Shaping a nanobody against a songbird S100 protein

The surface we are looking at is mostly helix, with nonpolar side chains lying among charged ones. It belongs to protein S100 from Passeriformes, the perching birds, and our binder is a nanobody that covers it with CDR2, CDR3 and some framework.

The target sequence: MPTETERCIESLLAVFQRYAGREGSSVTLSKREFRAFMDTELAAFTKNQKDPGVVDRMMKKLDMNSDGQLDFQEFLNLIGGIAVACHDSLILKSPNP

The starting nanobody: QVQLVESGGGLVQPGGSLRLSCAASGFSLEDPSLSWVRQAPGEGFEWVSSIDFFEVTVDGDSAKGRFTTSRDDAKNTLYLQMSNLQPEDTGVYYCATVRRSGSVYGLDSWGQGTQVTVSS

The predicted pose of the binder on its target:
Amino acid sequence: MPTETERCIESLLAVFQRYAGREGSSVTLSKREFRAFMDTELAAFTKNQKDPGVVDRMMKKLDMNSDGQLDFQEFLNLIGGIAVACHDSLILKSPNP
Amino acid sequence: QVQLVESGGGLVQPGGSLRLSCAASGFSLEDPSLSWVRQAPGEGFEWVSSIDFFEVTVDGDSAKGRFTTSRDDAKNTLYLQMSNLQPEDTGVYYCATVRRSGSVYGLDSWGQGTQVTVSS
């Protein structure tokens, strides 16, 4: 039986594949596919849903090889950043200057 | 050498809005996560929100639904847009870097703060 961590990895892969398979290459996310992912799966983390510039800037920062597409490793960089942000919020609730 | 300078504070009426800025120098905003923290008179510090390089934000309870954190990399500046301000939002607002290294985890470099006063 898969461990909890293995299930998390499988879920991330499944989500990526669901959005990457909609147009063009099935192994990368286009800008349109990435925006759909953000609006559906991570809406709570994108504070300005009416500003398409945020998603564009986010994708540009994630797209390390500047090919206009996000591969799975680049997608995981975002997921890692979000996980760290969530962890930070637990620590920072009681800041000590 | 890292320096953080907050600005944009002032006196506003209840229900009003205010936009705070944090100008960073001595590093690029690309490197650290940044946080807004506030201190009401006679109280301890309260974390307000944080933003990372990818513009992912997390908000403390006081910020949810009313405050929006953003960044402008071209200007090396962090913003806090506050709306529907109430007297309990009065205090000094600081921006700070986050340190996640060694035995130290928390807020590291701080600005001098900017005063926000919400009063009739």

Numbering runs sequentially along each chain and follows no antibody scheme. All structures and effects here come from calculation, with no experiment behind them. Every swap is in the binder, and each variant is made from the baseline, the best design so far, and compared with it.

1. We begin with G106Y in CDR3, and computed binding goes down sharply. The original glycine only grazes target L92, and with tyrosine there is no reliable model of the complex. Perhaps the ring has no room, or the loop needs glycine's flexibility. The starting design remains our baseline.

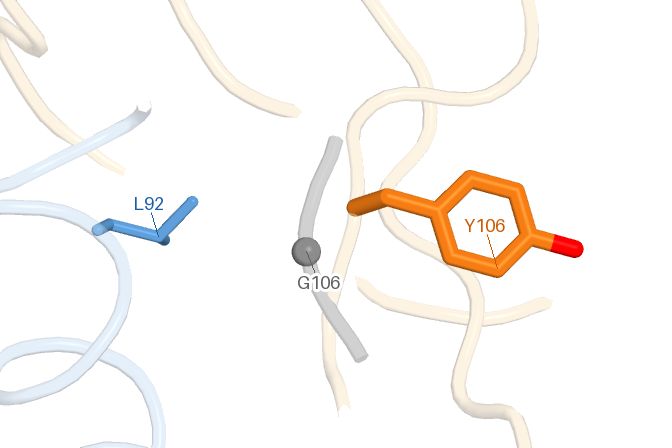
G106Y near target L92, with the old side chain in gray, the new one in orange and target residues in blue. These views use one predicted model apiece and draw its polar contacts as dashes; the discussion ignores those that don't recur across predictions.

2. Next come E55Y and V58A in CDR2, with R100N in CDR3. This variant is a much poorer predicted binder. In the baseline, E55 forms salt bridges with target R57 and K61, V58 rests on target A85 and S89, and R100 pairs with target D88. Removing two charges and shrinking a nonpolar contact could all hurt, but no dependable pose emerges to show how.

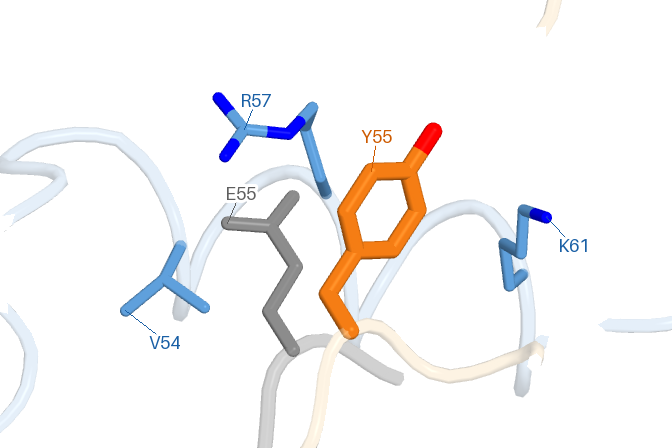
E55Y with target V54, R57 and K61.

3. With D52E and D59F in CDR2 and Y105K in CDR3, the design ranks lower. Y105 lies against target H87, D88 and I91, hydrogen bonding to the first two, whereas lysine just brushes I91. The new F59 finds target Q49, and E52 reaches target A85 but brings its negative charge near D88. Binder F53 also lets go of target K61. The losses seem to outweigh the gains.

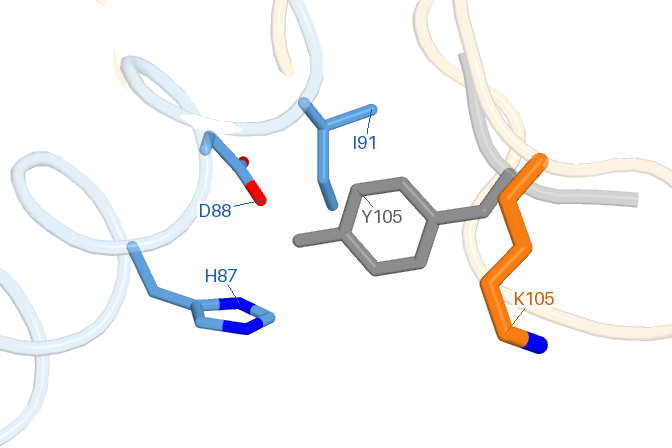
Y105K beside target H87, D88 and I91.

4. Now take P32H in CDR1, F53E in CDR2 and Y105L. Together they underperform badly in silico. P32 has no lasting target contact, but F53 packs against target K61 and shares a backbone hydrogen bond with it, and leucine cannot supply Y105's side-chain hydrogen bonding. Losing two interface rings is a plausible cause, although the variant's placement is too uncertain to confirm it.

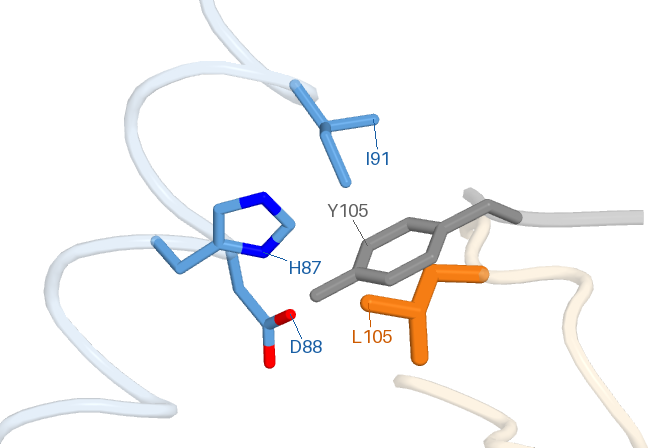
Y105L with target H87, D88 and I91.

5. V56Y and T57I in CDR2, plus V98H in CDR3, give what is expected to be a stronger binder. Where V56 reaches only target I82, tyrosine spans target F45, I82 and A85. Isoleucine settles against the same F45, which threonine only skims, while position 98 stays marginal. Better coverage of this nonpolar patch probably outweighs some lost contacts at binder R100 and Y105, though no swap is isolated. We carry all three into a new baseline.

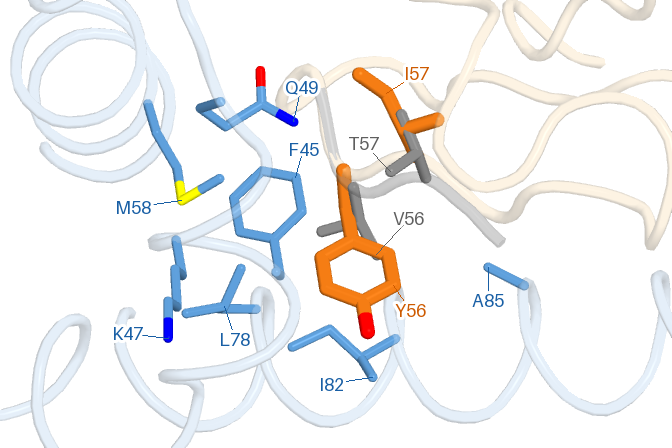
V56Y and T57I among target residues including F45, I82 and A85.

6. The next variant combines D52G, F54Y in CDR2 and H98R, and it ranks far lower. Glycine gives up a faint touch on target G81 and I82. Y54 keeps the phenylalanine's contacts with target K61, L62 and N77 and adds L78. R98 forms a salt bridge with target D88, but binder R100 loses its own. The contacts do not explain so large a drop; a hydroxyl in nonpolar surroundings or a looser CDR2 might contribute.

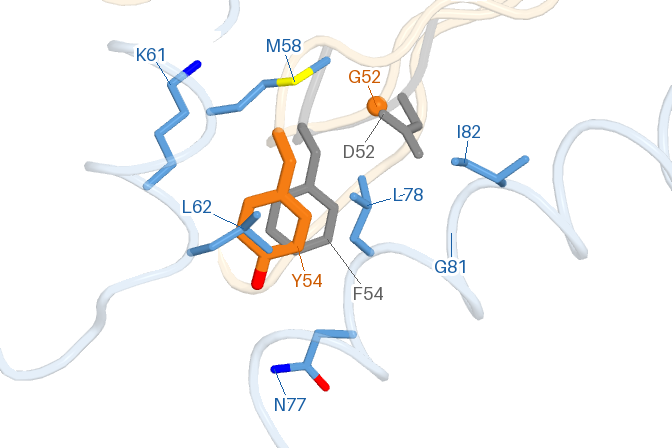
F54Y and D52G, with target residues including K61, L62, N77 and L78.

7. For D52E, I57V and V58F, all in CDR2, computed binding falls steeply. V57 still meets target F45, and E52 reaches target A85. The ring at 58 trades valine's contact with target S89 for I82 and C86, keeping A85. Meanwhile binder F53 and F54 both stop packing against target K61, and F54 shifts toward target M58, L78 and G81. The added bulk may be displacing the loop.

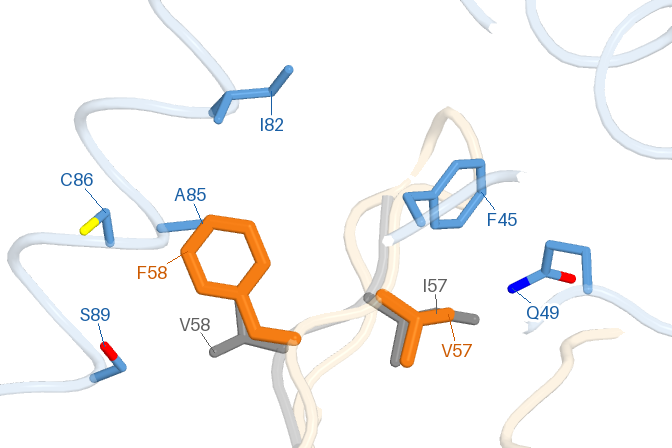
V58F and I57V near target F45, I82, A85, C86 and S89.

8. Here is Y105L alone, and it is expected to be a much weaker binder. The tyrosine hydrogen bonds to target D88 and packs against D88 and I91, while leucine makes only glancing contact with target I91 and L92. Binder H98 picks up a hydrogen bond to D88, apparently too little to compensate. In this setting, the smaller side chain seems to leave CDR3 poorly seated.

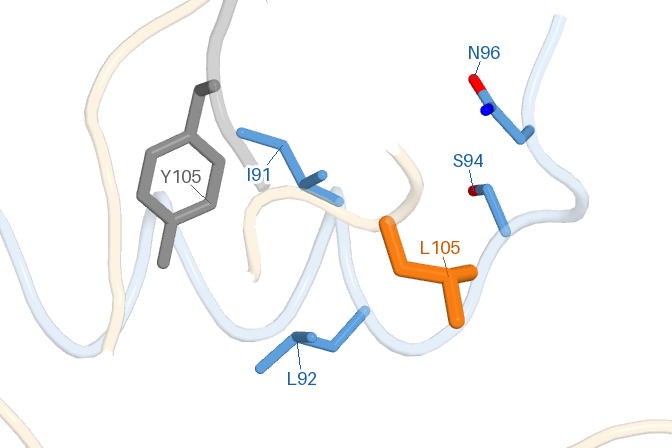
Y105L near target I91, L92, S94 and N96, with the old binder laid onto the new pose.

9. Another single swap, I57V, outperforms the baseline in silico. Both side chains pack against target F45, so the contacts offer no explanation; valine, one carbon smaller, may simply fit more easily. This suggests that the drop in variant 7 comes from the accompanying swaps or the combination. V57 joins the baseline.

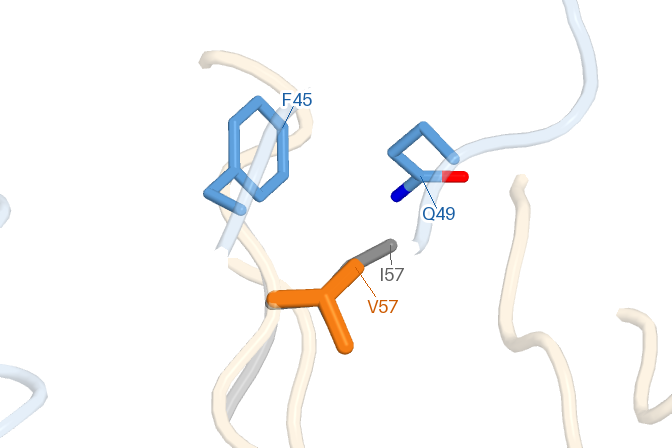
I57V beside target F45 and Q49.

10. We turn to F53W, E55D, Y56K and Y105D, which make a far poorer predicted binder. No trustworthy pose results, so we reason from the baseline. Aspartate shortens E55's reach toward target R57 and K61, and lysine replaces a ring lying on target F45 and I82. D105 would put a negative charge where tyrosine meets target D88, I91 and L92. Any of these, or the larger ring at 53, could contribute.

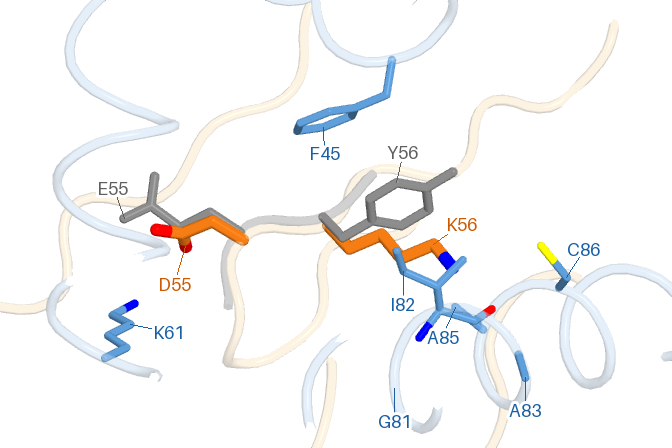
E55D and Y56K with target residues including F45, K61 and I82, the variant laid onto the earlier design's pose.

11. With D52N, F53W and Y105L, computed binding is about unchanged. N52 grazes target G81 just as aspartate does. W53 packs against target K61, L62 and M64 but lacks the backbone hydrogen bond, and binder F54 gains target M58, L78 and G81. In CDR3, L105 has only a light hold on target I91 and L92, and R100 loses its salt bridge to target D88. Gains and losses may cancel, and the baseline stays.

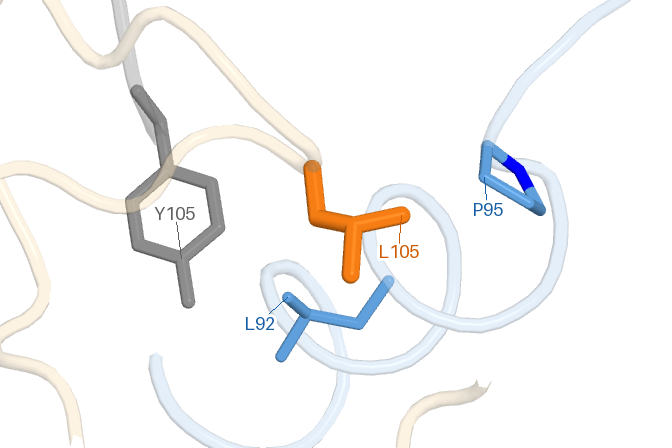
Y105L near target L92 and P95, with the old binder laid onto the new pose.

12. F53W by itself ranks lower. Tryptophan keeps both the packing and the backbone hydrogen bond with target K61. Binder F54 again spreads onto target M58, L78 and G81, while Y105 slips off target L92. The larger ring may nudge the whole binder, but that is a guess. Notice that extra contacts for F54 do not guarantee a better prediction.

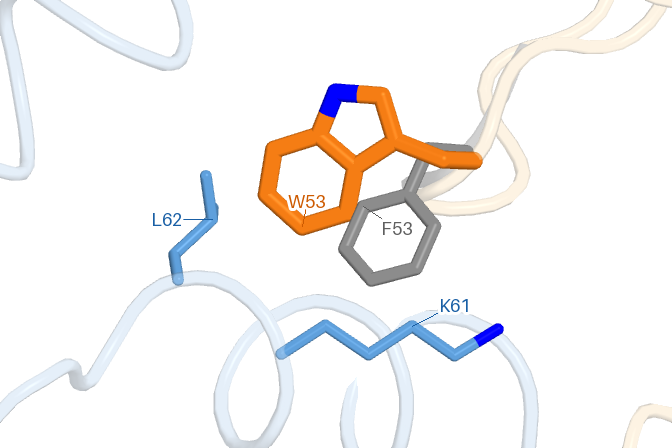
F53W next to target K61 and L62.

13. Swapping in P32N, R100Y and L107F sends computed binding down a long way. Position 32 stays clear of the target, and F107 in CDR3 meets target L92 as leucine does. Tyrosine at 100, however, gives up the salt bridge to target D88 and finds no stable replacement, while binder Y105 loses D88 and L92. This broader loosening of CDR3 is a likely cause, despite new contacts in CDR2.

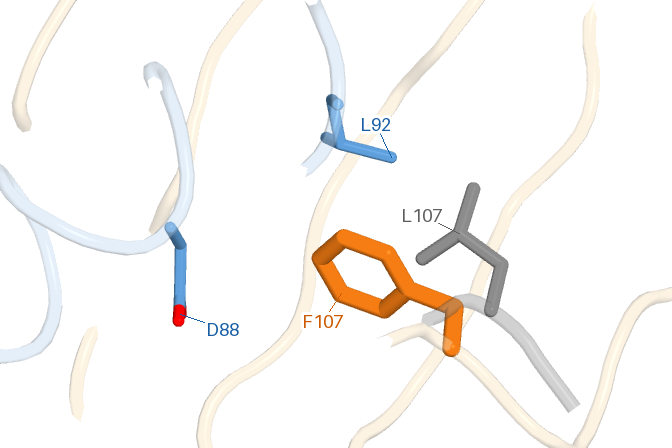
L107F with target D88 and L92.

14. The set P32Y, D52N, V58T and Y105L is a better predicted binder. Y32 makes no consistent contact, and N52 still skims target G81. Threonine, about valine's size, keeps target A85 and adds S89, a suitable neighbour for its hydroxyl. This time L105 holds target D88, I91 and L92, and binder F54 extends onto target M58, L78 and G81. Leucine at 105 therefore seems to depend on its surroundings. No single swap can take the credit, and all four enter the baseline.

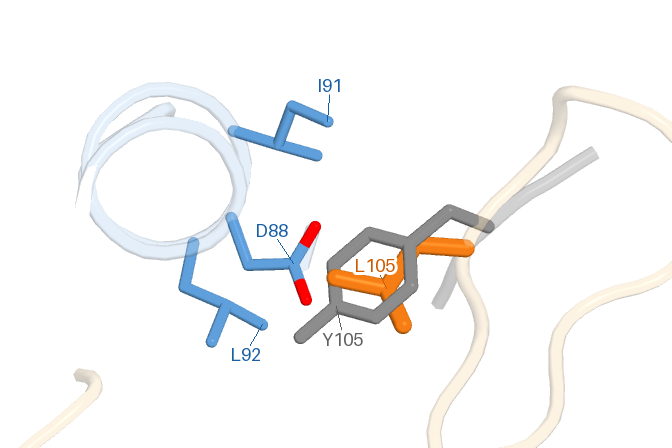
Y105L against target D88, I91 and L92.

15. Changing three neighbours, F53W, F54V and E55Y, makes the design underperform heavily in silico. F54 lies among target M58, K61, L62, L78, G81 and I82, and valine retains only L78 and G81. Y55 touches target R57 and K61 but cannot form the glutamate's salt bridge to R57. W53 moves from K61 to target N77, G81 and V84, and binder R100 loses target D88. New hydrogen bonds elsewhere apparently cannot offset this rearrangement.

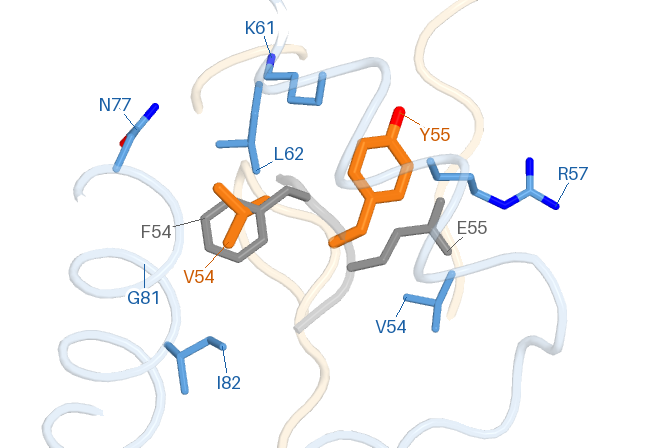
F54V and E55Y amid target residues including R57, K61, L62, G81 and I82.

16. F54L on its own is expected to be a weaker binder. Leucine keeps target K61, L62 and L78 but loses M58, G81 and I82, even as binder N52 gains a hydrogen bond to the backbone of target G81. Since both side chains are nonpolar, the ring's greater breadth is the likely advantage. We keep F54.

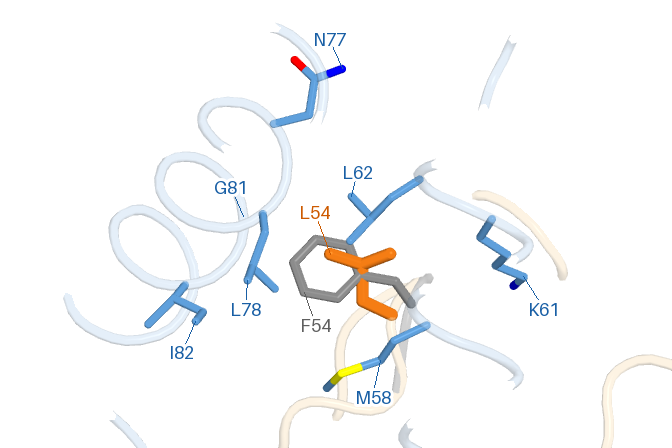
F54L surrounded by target residues including M58, K61, L62, L78, G81 and I82.

The best design overall is variant 14, which ranks far higher than the start and has a confidently predicted interface. It carries P32Y, D52N, V56Y, T57V, V58T, V98H and Y105L.

Its sequence: QVQLVESGGGLVQPGGSLRLSCAASGFSLEDYSLSWVRQAPGEGFEWVSSINFFEYVTDGDSAKGRFTTSRDDAKNTLYLQMSNLQPEDTGVYYCATHRRSGSVLGLDSWGQGTQVTVSS

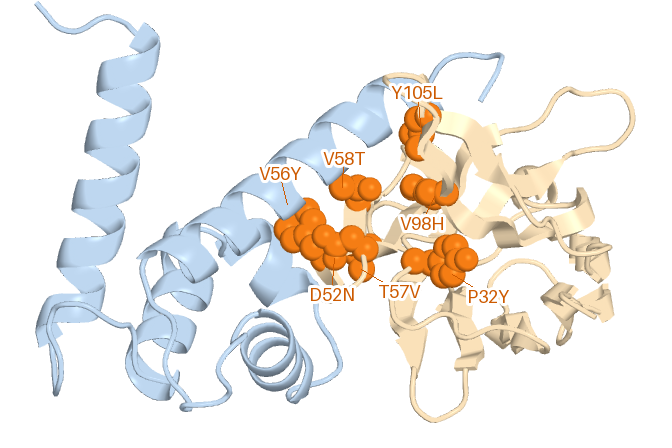
The whole final complex, with the target in pale blue, the binder in pale orange and the side chains that differ from the start as orange spheres.

So what does this target want? The predictions favor a CDR2 that covers its nonpolar surface with well-fitted rings: F53 against target K61, F54 among target M58, L62, L78 and I82, and Y56 across target F45, I82 and A85. Beside them, they favor modest side chains, with valine at binder position 57 and threonine or valine at 58. Around this core sit complementary charges, with binder E55 facing target R57, framework D73 facing target K61, and R100 facing target D88. Framework W47 and CDR3's L107 cover target L92. Position 105 suits an uncharged side chain that reaches target D88 and I91, either tyrosine or, in the right company, leucine.

The clearest things to avoid, judging from single swaps in the models, are tyrosine at binder position 106, tryptophan at 53 and a smaller side chain at 54. With less certainty, because the swaps come in groups, the predictions also disfavor a charge at 56 or 105, glutamate at 52, a ring at 58, and replacing E55 or R100.